Scientist: The target is a GYD domain-containing protein from Methanotrichaceae: MKNYIMLTTLTEEGSRTVKNQPERILQVNKAVESWGAKIVGQYALFGPYDFLTLLQADDDMTILKIAAELGSRGTLKTMTLPAVTIDEFVKGISE

The starting antibody Fv, with heavy (HC) and light (LC) chains each numbered sequentially, is: VH: QVQLVQSEAEVKKPGSSVKVSCKASGGSFDLAFVSWVRQAPGQGLEWMGGIFVLSDDTNYAQKFQGRVTITADKSTSTAYMELSSLRSEDTAVYYCARSKDWFLSGGYLALAYWGQGTLVTVSS VL: DIQMTQSPSSLSASVGDRVTITCRASQSIDIWLNWYQQKPGKAPKLLIYAASKLKSGVPSRFSGSGSGTDFTLTISSLQPEDFATYYCQQDLKLPLTFGQGTKVEIK

Colleague: All structures and binding outcomes here are computed estimates, and none has been measured.

Scientist: LC D91 makes a backbone hydrogen bond to target Q21. Does LC D91->T improve predicted affinity?

Colleague: Yes, and it enters the working design. Threonine keeps that bond, while HC W102 shifts from target Q27 to W35 and R73, and HC D101 loses its salt bridge to R73. The benefit may be indirect.

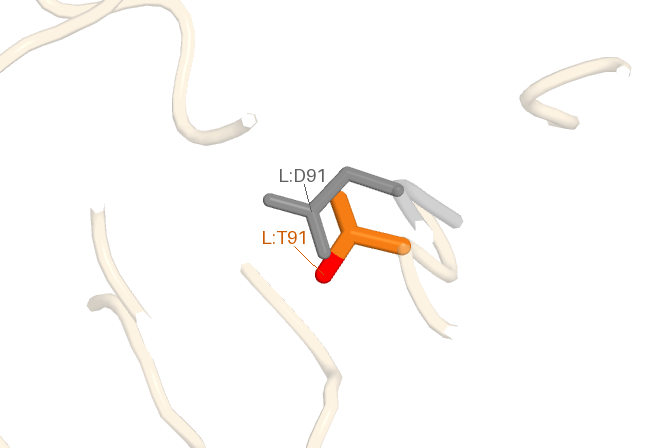
LC D91->T, with no target residue near enough to draw; close-ups show old side chains gray, new ones orange and target residues blue. Dashes in these pictures mark polar contacts in a single prediction; the description keeps to bonds found in a majority of the models.

Scientist: LC D30, in CDR-L1, forms a salt bridge with target R16. Should LC D30->N be avoided?

Colleague: Yes, predicted binding drops. The variant has no reliable pose, but asparagine is similar in size and neutral, so the missing charge probably matters.

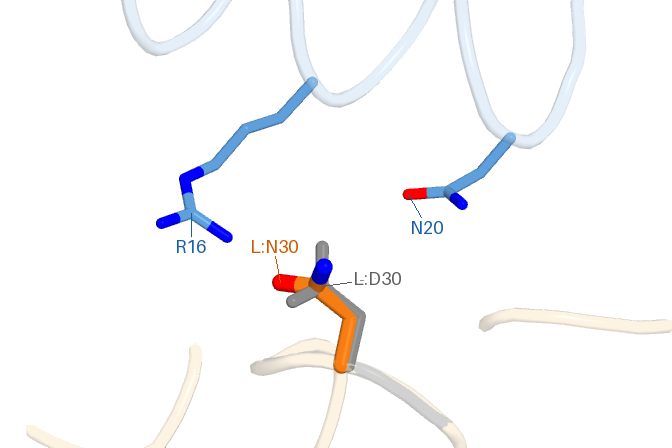
LC D30->N, overlaid on the earlier pose, with target R16 and N20.

Scientist: HC F103, in CDR-H3, rests against target Q27, V28 and A31, and its backbone bonds to R24. Tighter or looser after HC F103->Y?

Colleague: Much looser, in the prediction. No dependable pose emerges. The added hydroxyl may be hard to accommodate against this partly nonpolar helix face.

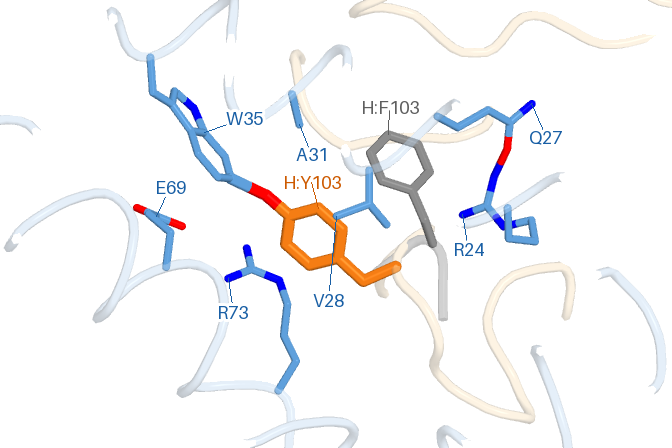
HC F103->Y, with target residues including R24, Q27, V28 and A31.

Scientist: LC L92 touches target N20 and bonds to Q21 through its backbone. Does LC L92->M give better affinity?

Colleague: No, predicted affinity is about equal, so leucine stays. Methionine keeps both contacts, as one might expect from a similarly sized nonpolar side chain.

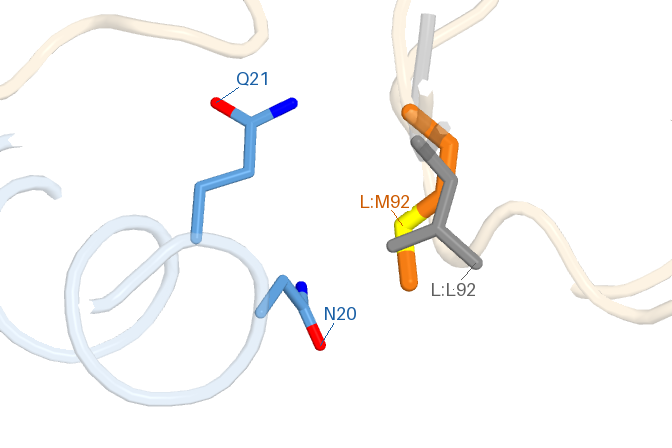
LC L92->M, with target N20 and Q21.

Scientist: LC I31 lies against target R16. Should we avoid LC I31->D?

Colleague: Not necessarily; it's predicted to be neutral and isn't kept. Aspartate forms a salt bridge with R16, but HC W102 loses target W35 and R73, so gains and losses may cancel.

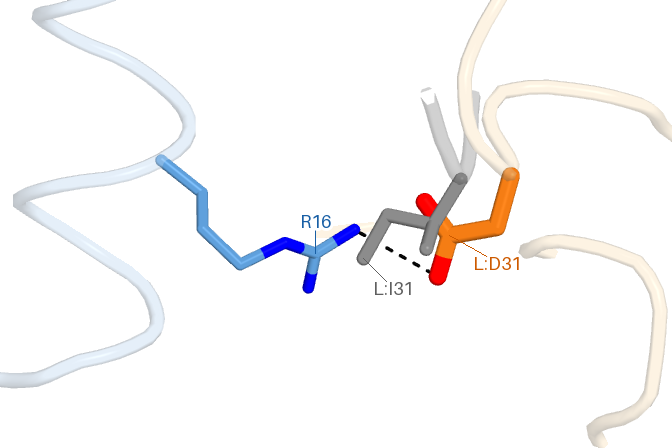
LC I31->D, with target R16.

Scientist: HC Y108, in CDR-H3, leans on target R24. Tighter or looser with HC Y108->R?

Colleague: Far looser, as modelled, with no trustworthy pose. An aromatic ring can lie along an arginine, whereas a second arginine probably repels it.

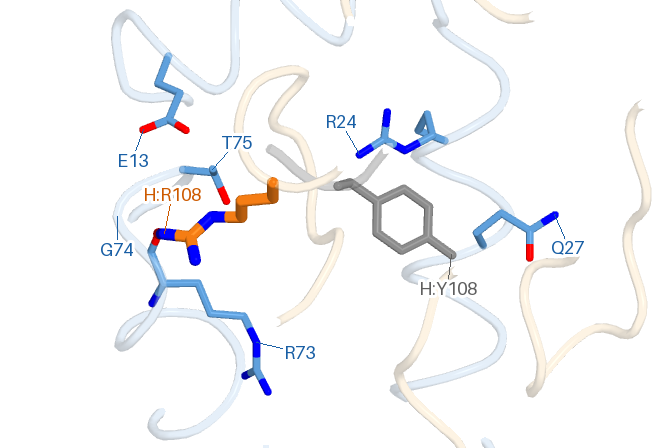
HC Y108->R, with target residues including E13, R24 and R73.

Scientist: Back to HC F103 and its contacts with target R24, Q27, V28 and A31. Does HC F103->S improve on the working design?

Colleague: No, predicted affinity is poorer. The pose is uncertain, but serine is presumably too small and polar to cover the surface the ring covers.

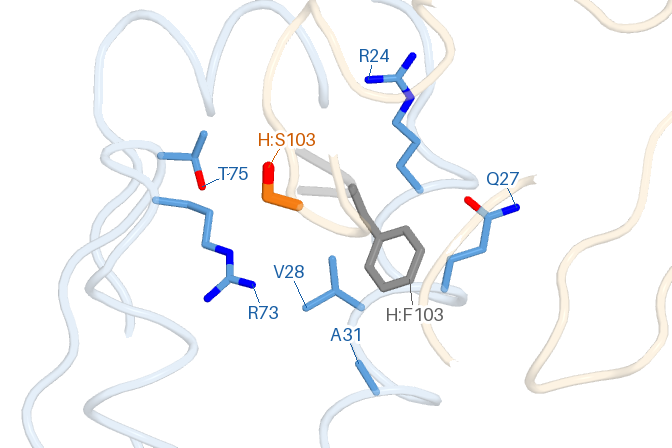
HC F103->S, with target residues including R24, Q27, V28 and A31.

Scientist: HC W102 contacts target V28, W35, L70 and R73, and hydrogen-bonds to T75. Is HC W102->R one to avoid?

Colleague: Yes, computed binding falls steeply. No convincing pose results. Arginine would bring charge into a largely hydrophobic site beside R73, probably a poor exchange for tryptophan's broad ring.

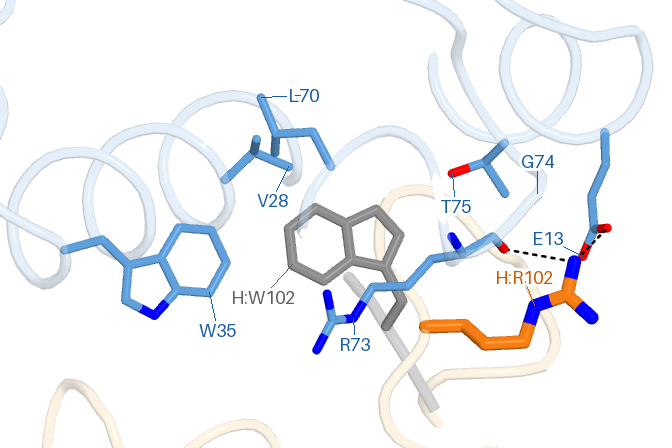
HC W102->R, with target residues including V28, W35, L70, R73 and T75.

Scientist: And HC F103->R, replacing the ring against target Q27, V28 and A31? Tighter or looser?

Colleague: Much looser by prediction, again without a settled pose. Tyrosine, serine and arginine all add polarity, which suggests this position prefers a wholly nonpolar side chain of phenylalanine's shape.

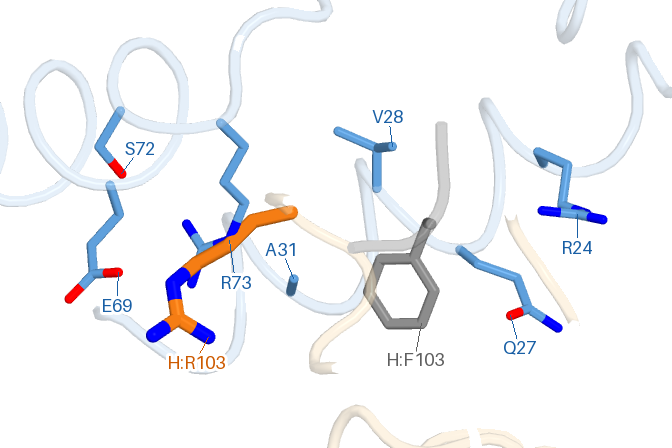
HC F103->R, overlaid on the earlier pose, with target residues including R24, V28 and R73.

Scientist: HC S55, in CDR-H2, touches target K30. Does HC S55->D raise affinity?

Colleague: No, it's predicted to be about equal, and serine stays. Aspartate adds a salt bridge to K30, though HC W102 loses target W35 and R73. The new ion pair may barely repay the cost of shedding water.

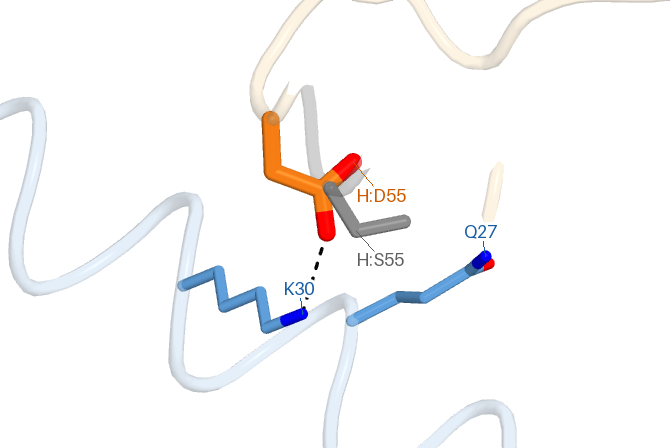
HC S55->D, with target Q27 and K30.

Scientist: HC S28, in CDR-H1, has no consistent target contact. Should HC S28->R be avoided?

Colleague: No, it boosts predicted binding and joins LC T91 in the working design. Arginine reaches target E69 and forms a salt bridge. That seems to outweigh its proximity to positive target R73 and the loss of a bridge between LC K53 and target E13.

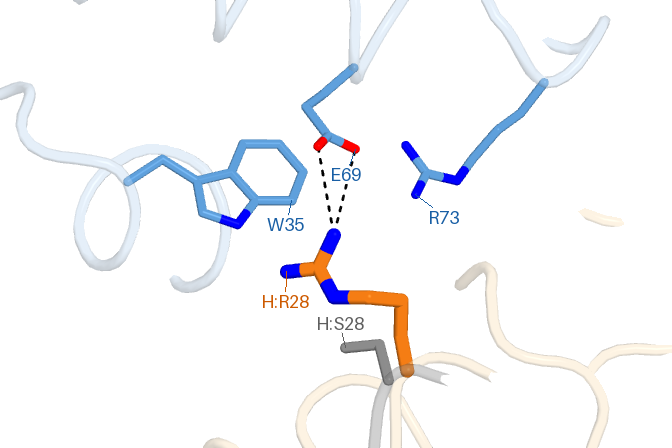
HC S28->R, with target W35, E69 and R73.

Scientist: Tighter or looser if HC S55->T changes the serine beside target K30?

Colleague: Looser, the prediction says. Threonine still touches K30, so the contacts don't explain the loss. Its branched side chain may suit the loop less well.

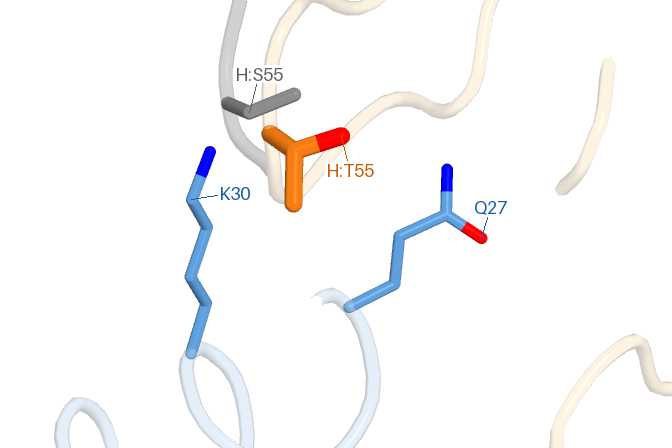
HC S55->T, with target Q27 and K30.

Scientist: HC L104 sits against target R24, V28 and T75, with a backbone bond to T17. Does HC L104->Y give better affinity?

Colleague: No, predicted affinity is far poorer. Tyrosine keeps those contacts and also reaches target L10, V18, I25 and L76, but HC W102 loses L70 and its bond to T75. The larger, polar-tipped ring probably fits this hydrophobic pocket badly and displaces its neighbors. More contact need not mean a better fit.

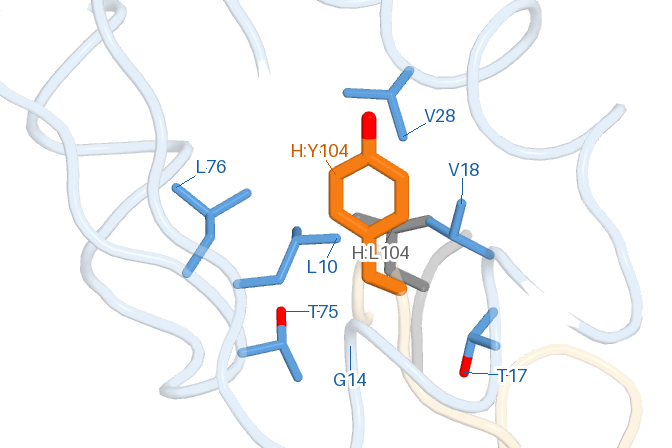
HC L104->Y, with target residues including L10, V18, V28, T75 and L76.

Scientist: LC W32 covers target R16, T17 and N20, and hydrogen-bonds to N20. Should we steer clear of LC W32->M?

Colleague: Not necessarily; it's neutral in the prediction, though tryptophan stays. Methionine only grazes target N20 and Q21, while HC D101 regains its bridge to target R73. Either that compensates or the ring contributes less than its contacts suggest.

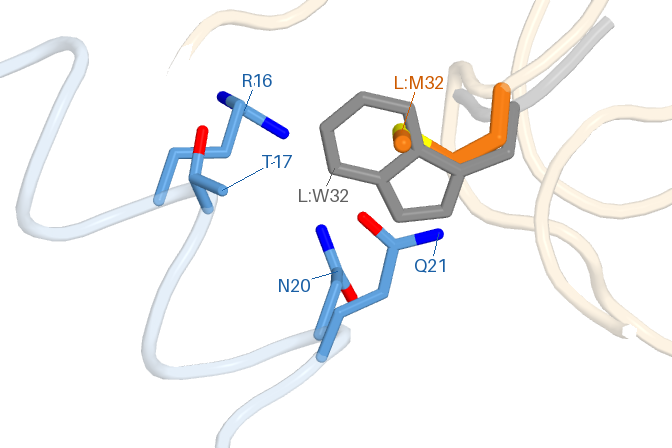
LC W32->M, with target R16, T17, N20 and Q21.

Scientist: HC S105 just brushes target E13, T17 and T75. Tighter or looser after HC S105->D?

Colleague: Predicted to be much looser. Aspartate presses against negative E13, and HC W102 loses target V28, L70 and the T75 bond. Repulsion may be unsettling the loop.

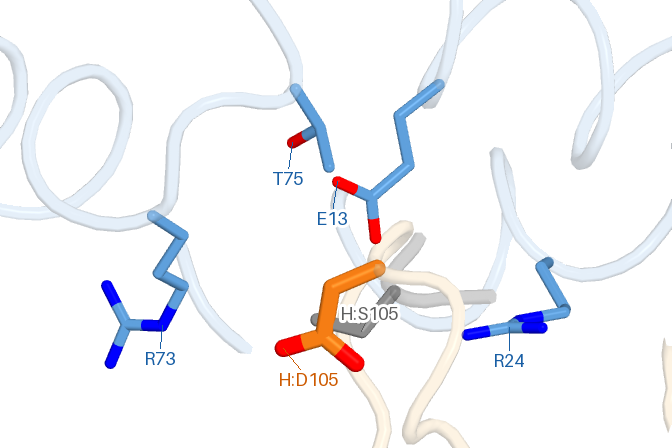
HC S105->D, with target E13, R24, R73 and T75.

Scientist: Does HC S55->P, at the serine touching target K30, beat the working design?

Colleague: No, computed affinity is poorer. Proline still meets K30, but HC L54 shifts from K30 to target W35, and HC W102 loses L70 and R73. Since aspartate is tolerated while threonine and proline are not, backbone constraints may matter here.

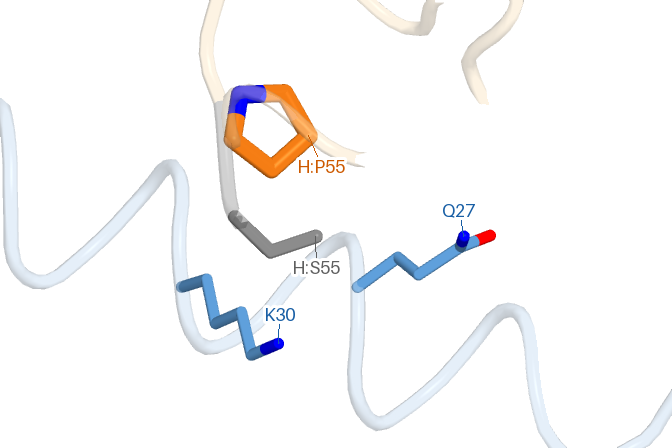
HC S55->P, with target Q27 and K30.

Scientist: HC G106 makes a backbone hydrogen bond to target E13. Should HC G106->D be avoided?

Colleague: No, predicted binding improves, and the working design takes it. Aspartate keeps the bond and adds contact with E13 despite their like charges. The contacts don't really explain the gain; replacing flexible glycine might steady the loop.

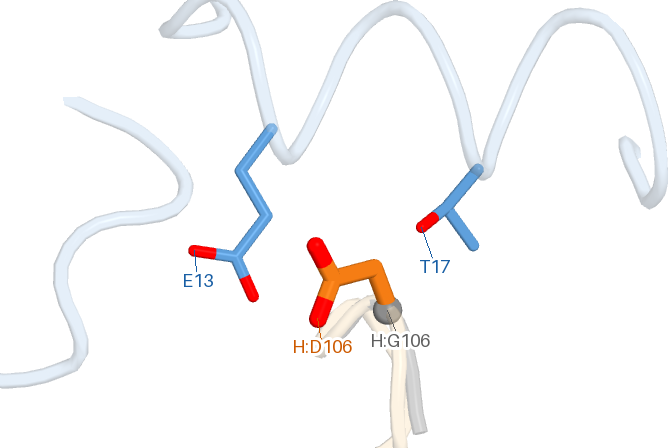
HC G106->D, with target E13 and T17.

Scientist: LC L94, in CDR-L3, makes no lasting contact with the target. Tighter or looser with LC L94->Y?

Colleague: Neither, really, by prediction, so leucine stays. Tyrosine makes no lasting contact either. HC S55 and D57 gain hydrogen bonds to target Q27, without evident benefit.

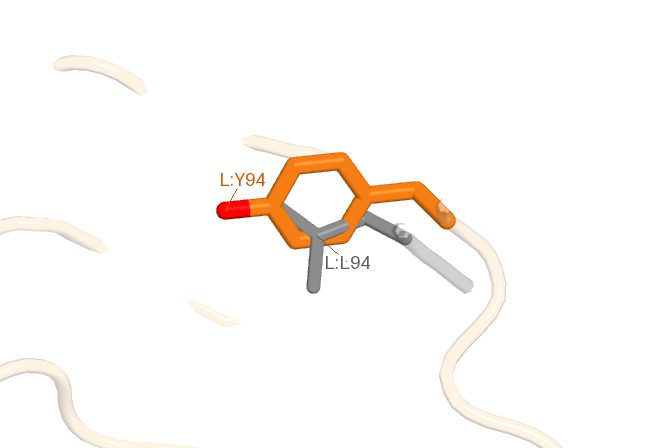
LC L94->Y, with no target residue near enough to draw.

Scientist: Which design comes out best overall?

Colleague: The one carrying LC D91->T + HC S28->R + HC G106->D. It is predicted to bind far better than the start, with moderate confidence in the modelled interface.

Its sequence is: VH: QVQLVQSEAEVKKPGSSVKVSCKASGGRFDLAFVSWVRQAPGQGLEWMGGIFVLSDDTNYAQKFQGRVTITADKSTSTAYMELSSLRSEDTAVYYCARSKDWFLSDGYLALAYWGQGTLVTVSS VL: DIQMTQSPSSLSASVGDRVTITCRASQSIDIWLNWYQQKPGKAPKLLIYAASKLKSGVPSRFSGSGSGTDFTLTISSLQPEDFATYYCQQTLKLPLTFGQGTKVEIK

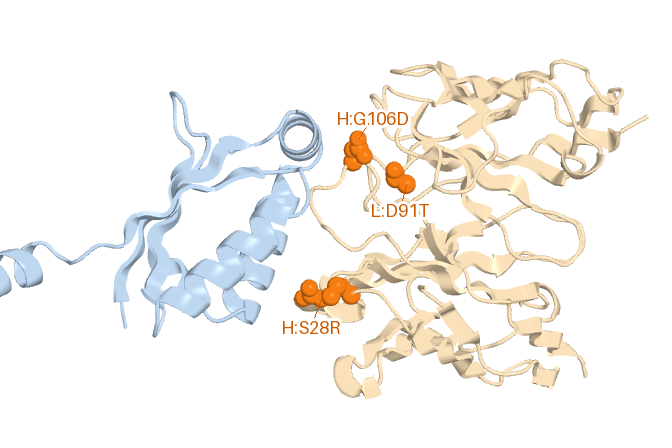
The final complex, with the target pale blue, the binder pale orange and side chains that differ from the start as orange spheres.

Scientist: So what does this target want from a binder?

Colleague: The predictions favor a closely fitted hydrophobic core from CDR-H3: tryptophan at HC 102 against target V28, W35, L70 and R73, phenylalanine at HC 103 against Q27 and V28, and leucine at HC 104 near V28 and T75. HC Y108 supplies an aromatic ring against target R24.

Around that core they favor arginine at HC 28 for target E69, threonine at LC 91, and aspartate at HC 106 and LC 30, although LC D30 ends up hydrogen-bonded to target N20 rather than paired with R16. LC 31, 32, 92 and 94 each tolerate the substitution tried.

They argue against arginine at HC 102, 103 or 108, tyrosine at HC 103 or 104, serine at HC 103, aspartate at HC 105, and threonine or proline at HC 55. Charge has to be judged position by position: new salt bridges to target R16 and K30 bring no predicted gain, and aspartate near target E13 is disfavored at HC 105 yet favored one residue along.